A binder for this site on a bacterial M20(D) family carboxypeptidase has to satisfy three kinds of chemistry at once. A strand offers backbone hydrogen bonds, nonpolar and aromatic side chains beside it need cover from water, and a neighbouring helix mixes positive and negative charges.

Target sequence: MNQQLIEALKSKEDKMIEIRRYLHQHPELSFHEDETAKYIAEFYKGKDVEVETNVGPRGIKVTIDSGKPGKTLAIRADFDALPITEDTGLSFASQNKGVMHACGHDAHTAYMLVLAETLAEMKDSFTGKSRCDTSTS

Starting minibinder, 74 residues: QNYADPNSPELEVLVSRREDGGWRLRAYDVRSGRILMEVTYSGDDRDLLLDIAEAYARFFSEREGKRVLIVVRN

The structures and binding changes described here are a computational model's predictions, not observations. The starting binder pairs its third strand with the target's strand and lays its helix against the target's helices. Each variant is built from and compared with the current lead, initially the starting design. Mutations always refer to the binder.

## Variant 1: S42->Y + F60->L

With S42->Y + F60->L, the design is predicted to bind more weakly. The binder's loop residue S42 hydrogen-bonds to the backbone of target G70, K71 and T72, whereas tyrosine keeps only the main-chain bond to T72 and leans against that residue. In the binder's helix, F60 covers target A107, H108 and Y111, but leucine reaches only H108. Either loss could be responsible.

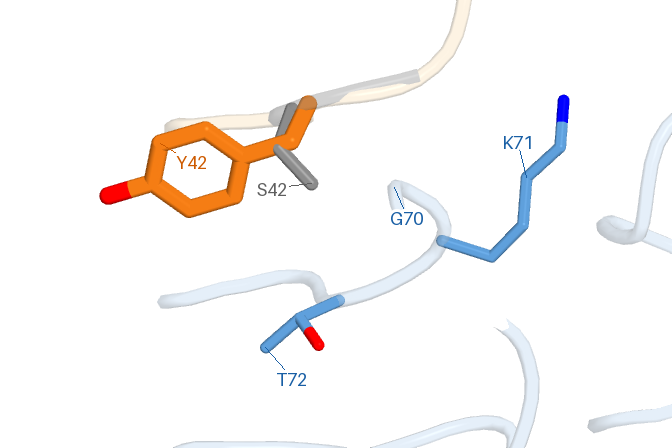
S42->Y beside target G70, K71 and T72, with the old side chain in gray, the new one in orange and target residues in blue. These views use one predicted model apiece and draw its polar contacts as dashes; the description keeps to bonds found in a majority of the models.

## Variant 2: T40->G

T40->G leaves predicted binding about the same, and the lead stands. This third-strand position forms a backbone hydrogen bond with target A74. Glycine makes it too, which suggests that the threonine side chain adds little.

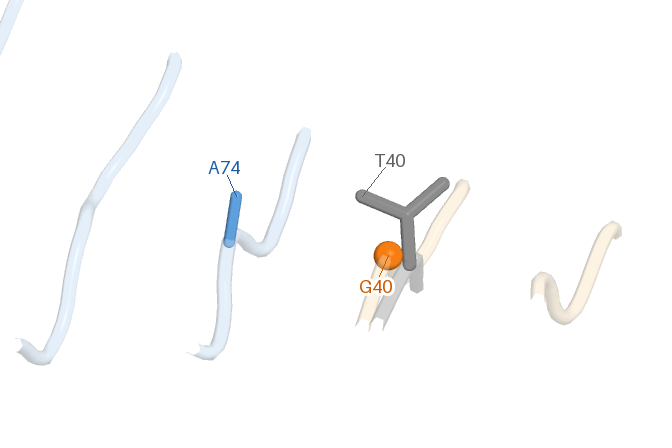
T40->G opposite target A74.

## Variant 3: E54->V

Predicted binding is essentially unchanged by E54->V, which is not kept. Glutamate in the binder's helix rests against target I6, while valine only grazes it. That contact may be minor, or new ones from binder Y41 to target F126 and binder I52 to target L119 may compensate.

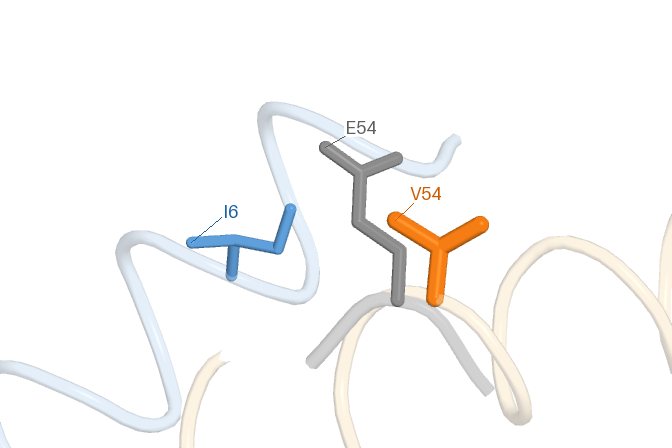
E54->V near target I6.

## Variant 4: V39->T + A55->K

V39->T + A55->K is predicted to bind far more weakly. In the lead, V39 on the third strand sits against target L73 and I75, and A55 in the helix lies just within reach of target I6, L9 and Y111. The variant cannot be placed reliably, so its contacts are unknown. A hydroxyl or a long charged side chain could be costly in such nonpolar surroundings, but their effects cannot be separated.

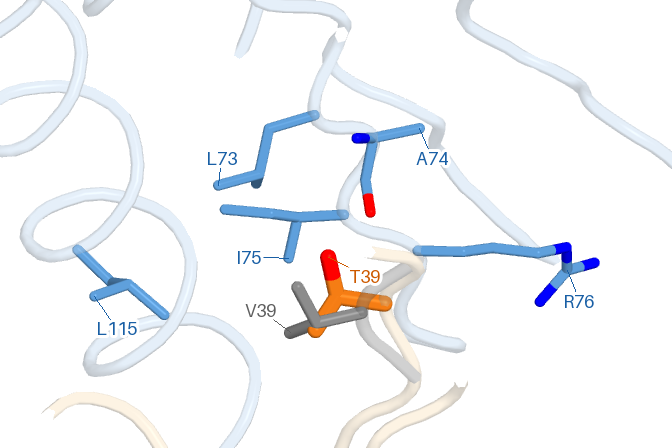
V39->T, with the variant laid onto the earlier design's pose, near target L73, I75 and L115.

## Variant 5: L11->P

The L11->P variant is predicted to bind more weakly. Leucine in the binder's first strand touches target H108, while proline has no lasting target contact. The binder shifts, and its R34 loses a salt bridge to target D80. Proline lacks a backbone NH and fits strands poorly, so a disturbed sheet is a plausible cause.

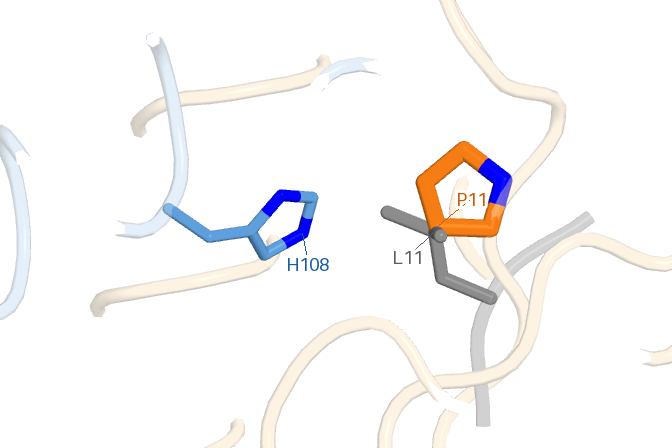
L11->P near target H108.

## Variant 6: A27->V + D47->S

A27->V + D47->S is predicted to bind more tightly and becomes the current lead. Neither original residue contacts the target steadily. Valine in the second strand now brushes target H108, while serine in the helix still has no steady partner. Elsewhere, contacts are both gained and lost, giving no clear explanation. Valine suits strands and serine often suits helix starts, so the fold may benefit, but neither mutation can take the credit alone.

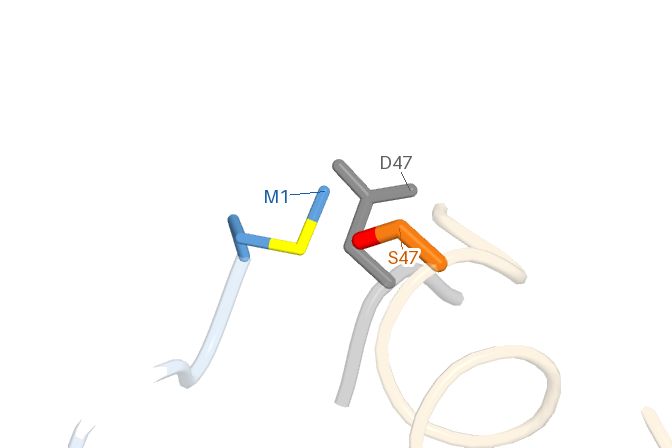
D47->S near target M1.

## Variant 7: D51->H

D51->H makes no appreciable difference to predicted binding and is left out. Aspartate in the binder's helix contacts target I6, and histidine reaches both N2 and I6. Touching more of the target's N-terminal end is apparently not enough.

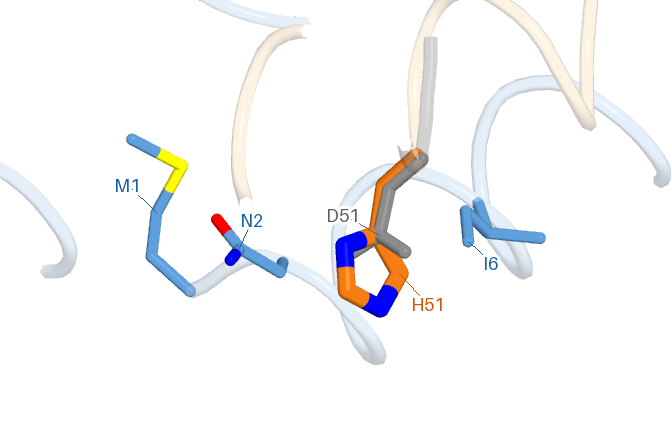
D51->H with target M1, N2 and I6.

## Variant 8: E38->R

With E38->R, the binder is predicted to bind more tightly, and the mutation joins the lead. Both residues pair through their third-strand backbone with target R76. Arginine brings a like charge close to R76, so the direct contacts do not explain the gain. It may suit the nearby acidic target D78 better than glutamate does. Binder I52 also gains contacts with target Y111 and L115.

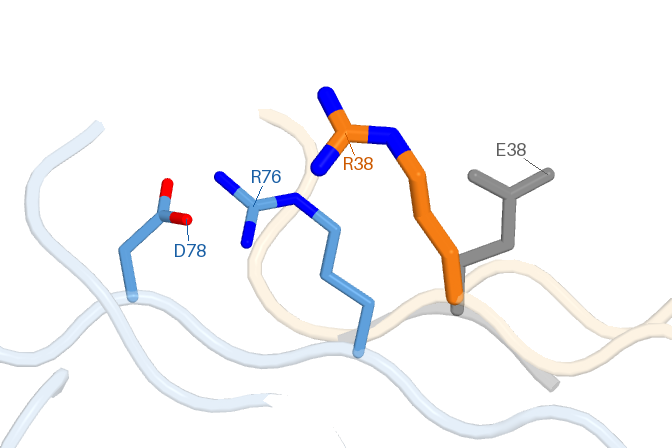
E38->R beside target R76 and D78.

## Variant 9: E64->F

E64->F is predicted to bind more weakly. Glutamate in the binder's helix forms a salt bridge with target R20. Phenylalanine lies against target I17, R20 and A107 but cannot pair with a charge. The wider contact seems a poor exchange for the salt bridge.

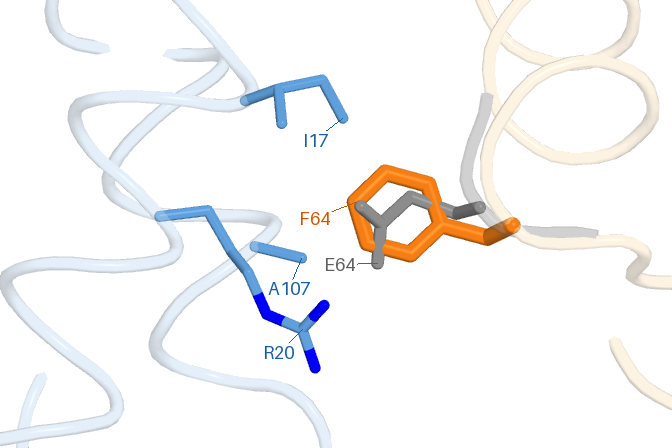
E64->F among target I17, R20 and A107.

## Variant 10: Y41->L + R58->E

The pair Y41->L + R58->E is predicted to bind much more weakly. Tyrosine on the third strand spans target K71, T72 and L73, while leucine retains only L73. In the binder's helix, glutamate turns a like-charge approach to target K10 into a salt bridge. That looks attractive, and the lost packing looks harmful, but the paired result cannot assign the blame.

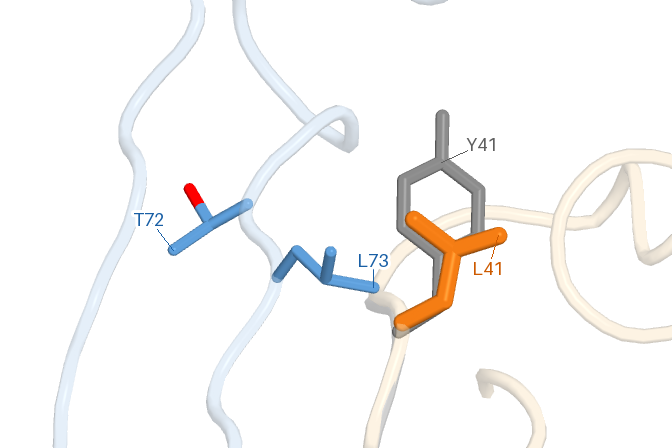
Y41->L beside target T72 and L73, with the old binder laid onto the new pose.

## Variant 11: F60->L

On its own, F60->L is predicted to bind far more weakly. The ring on the binder's helix fits against target A107, H108 and Y111, whereas leucine scarcely reaches A107. This patch appears to need a broad, flat surface that leucine cannot supply, although both residues are hydrophobic.

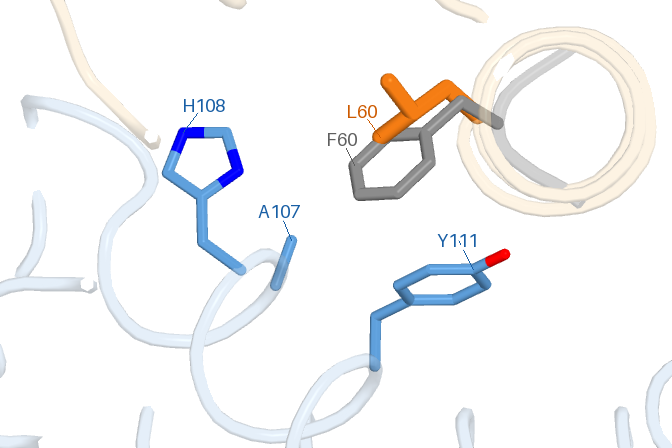
F60->L with target A107, H108 and Y111.

## Variant 12: R63->V

The design carrying R63->V is predicted to bind more weakly. Arginine extends from the binder's helix along target E13 and I17 and forms salt bridges with E13 and D14. Valine keeps only the I17 contact. Length and positive charge probably both help in engaging this acidic pair.

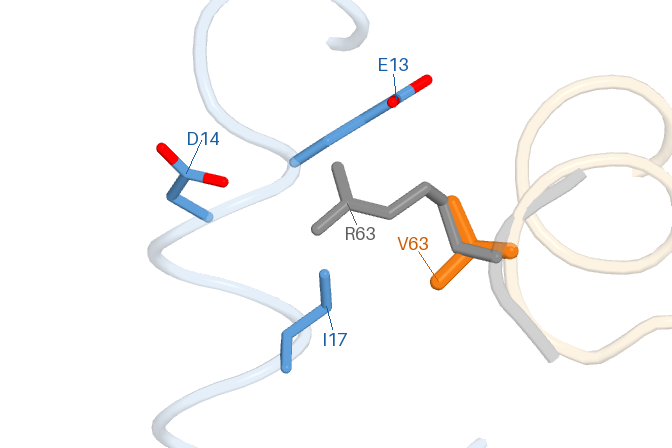
R63->V facing target E13, D14 and I17.

## Variant 13: S42->Y

S42->Y alone is predicted to bind more weakly. The binder's loop keeps its main-chain bond to target T72 but loses the additional bond from the serine hydroxyl to that residue's backbone. Tyrosine's hydroxyl presumably sits too far out to substitute. Each mutation of variant 1 is thus unfavorable by itself in the current lead.

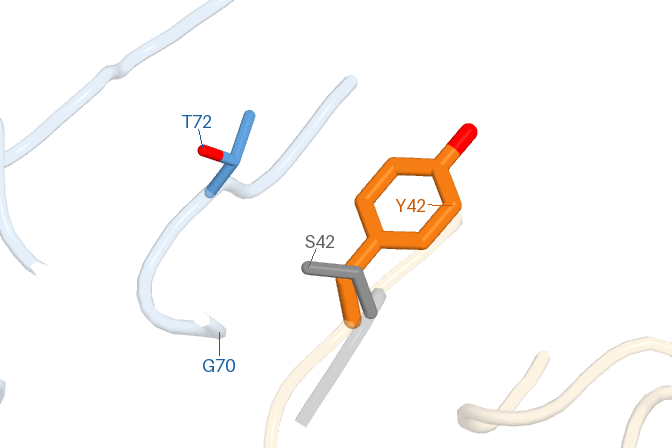
S42->Y near target G70 and T72, with the old binder laid onto the new pose.

## Variant 14: M37->F

M37->F is predicted to bind more tightly and is carried forward. Methionine on the third strand contacts target I75 and Y111. Phenylalanine keeps both and adds target H108 and M112, with no contact changes elsewhere. The ring likely fills the space between the target's strand and helix more completely.

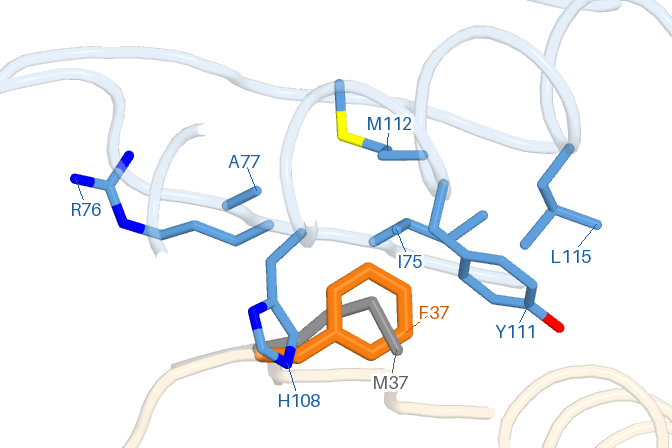
M37->F among target I75, H108, Y111 and M112.

## Variant 15: F37->P + Y56->W

With F37->P + Y56->W, the design is predicted to bind much more weakly. Proline touches target A77 and H108 but gives up I75, Y111 and M112, and it may distort the binder's pairing strand. Tryptophan in the helix preserves tyrosine's contacts with target H108 and Y111. The contacts point toward proline as the cause, though neither mutation is tested alone.

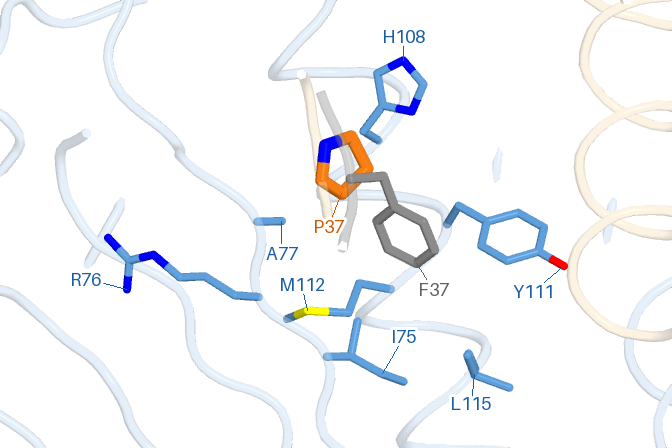
F37->P with target I75, A77, H108, Y111 and M112.

## Variant 16: R58->K

R58->K is predicted to bind more weakly. Lysine in the binder's helix still lies against target K10, avoids arginine's close like-charge approach and adds a salt bridge to target E13. These contacts do not explain the outcome, a reminder that a new charge pair is no guarantee of improvement.

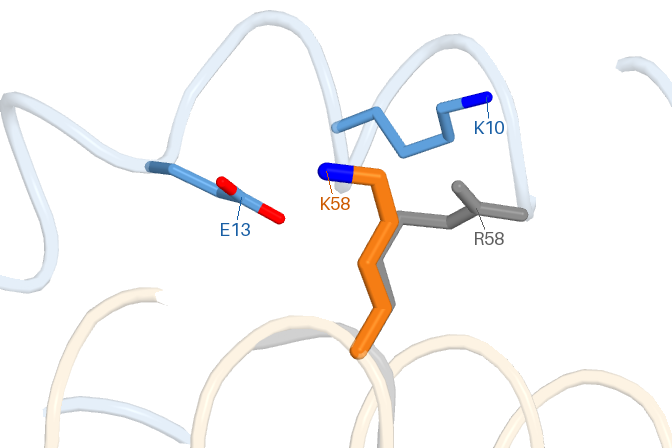
R58->K near target K10 and E13.

## Variant 17: F60->Y

The F60->Y variant is predicted to bind far more weakly. Tyrosine stays against target A107 and H108 and forms hydrogen bonds with both, but loses phenylalanine's packing with target Y111. The new bonds may not repay the cost of removing the hydroxyl from water and repositioning the ring. Together with leucine, this suggests a need for both aromatic shape and a nonpolar tip.

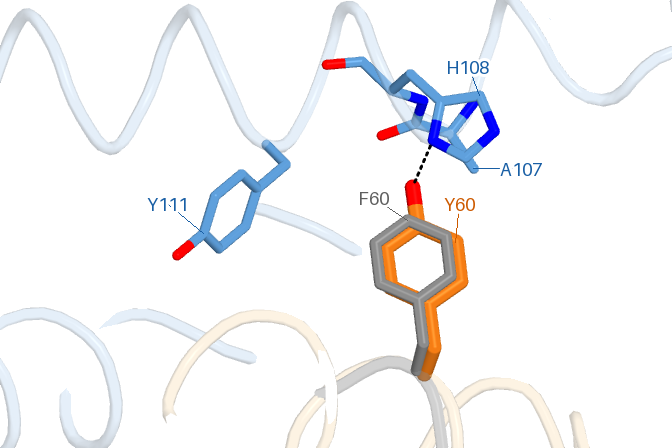
F60->Y beside target A107, H108 and Y111.

## Variant 18: R38->E

The reversal R38->E is predicted to bind more weakly, so arginine stays. Glutamate retains the backbone bond to target R76 and removes the like-charge approach, while binder E54 loses contact with target I6. The direct contacts again offer no explanation, but the preference agrees with variant 8.

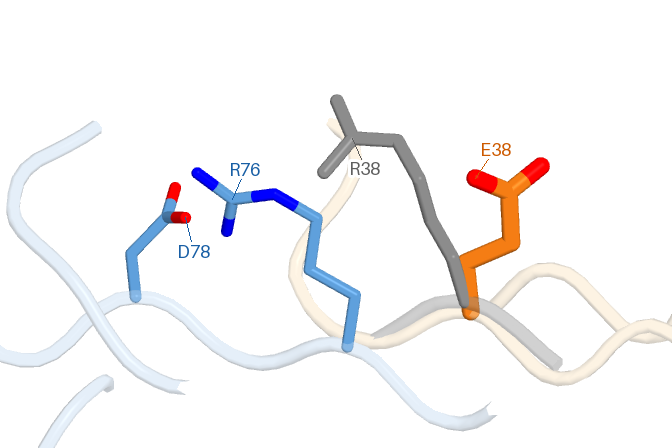
R38->E with target R76 and D78.

## Variant 19: L48->I

L48->I is predicted to bind about as tightly as the current lead and is not adopted. Both isomers reach from the binder's helix to target L73, which seems indifferent to where the side chain branches.

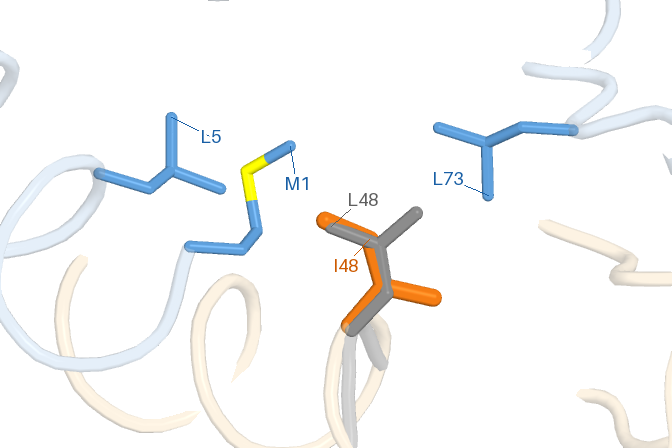
L48->I near target M1, L5 and L73.

## The overall best design

Variant 14 is the best design, carrying A27->V + M37->F + E38->R + D47->S. It is predicted to bind far more tightly than the start, and its interface is modelled with confidence.

Final sequence: QNYADPNSPELEVLVSRREDGGWRLRVYDVRSGRILFRVTYSGDDRSLLLDIAEAYARFFSEREGKRVLIVVRN

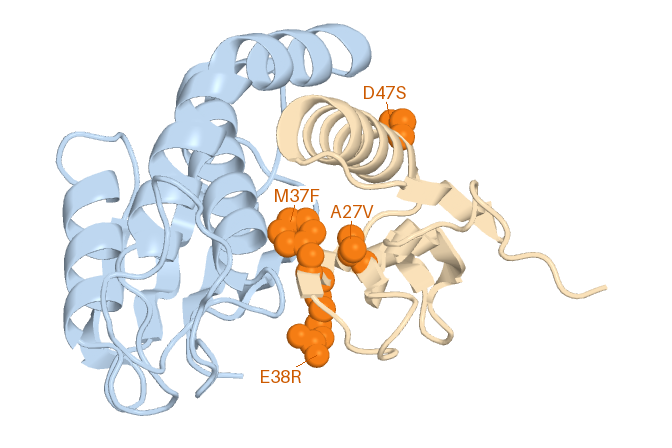
The whole final complex, with the target in pale blue, the binder in pale orange and side chains that differ from the start as orange spheres.

## What this target wants from a binder

The predictions favor backbone pairing from binder positions 38, 40 and 42 to target R76, A74 and T72. Position 40 tolerates losing its side chain, while 42 prefers serine, whose hydroxyl reaches the target backbone, to tyrosine. Position 38 prefers arginine to glutamate despite the neighbouring positive charge.

Beside this strand, they favor aromatic packing by binder F37, Y56 and F60 around target H108 and Y111. Phenylalanine does better than methionine at 37 and much better than leucine or tyrosine at 60. Binder V39, Y41 and A55 extend the packing and are best retained, although the evidence comes only from paired mutations, as it does for V27 and S47.

Along the target's charged helix, the predictions favor binder R63 against target E13 and D14, binder E64 against target R20, and arginine over lysine at binder position 58. Binder positions 48, 51 and 54 accept the substitutions tried. The changes to avoid are proline in the strands, smaller or more polar side chains in the nonpolar centre, and hydrophobic replacements for the salt-bridging residues at 63 and 64.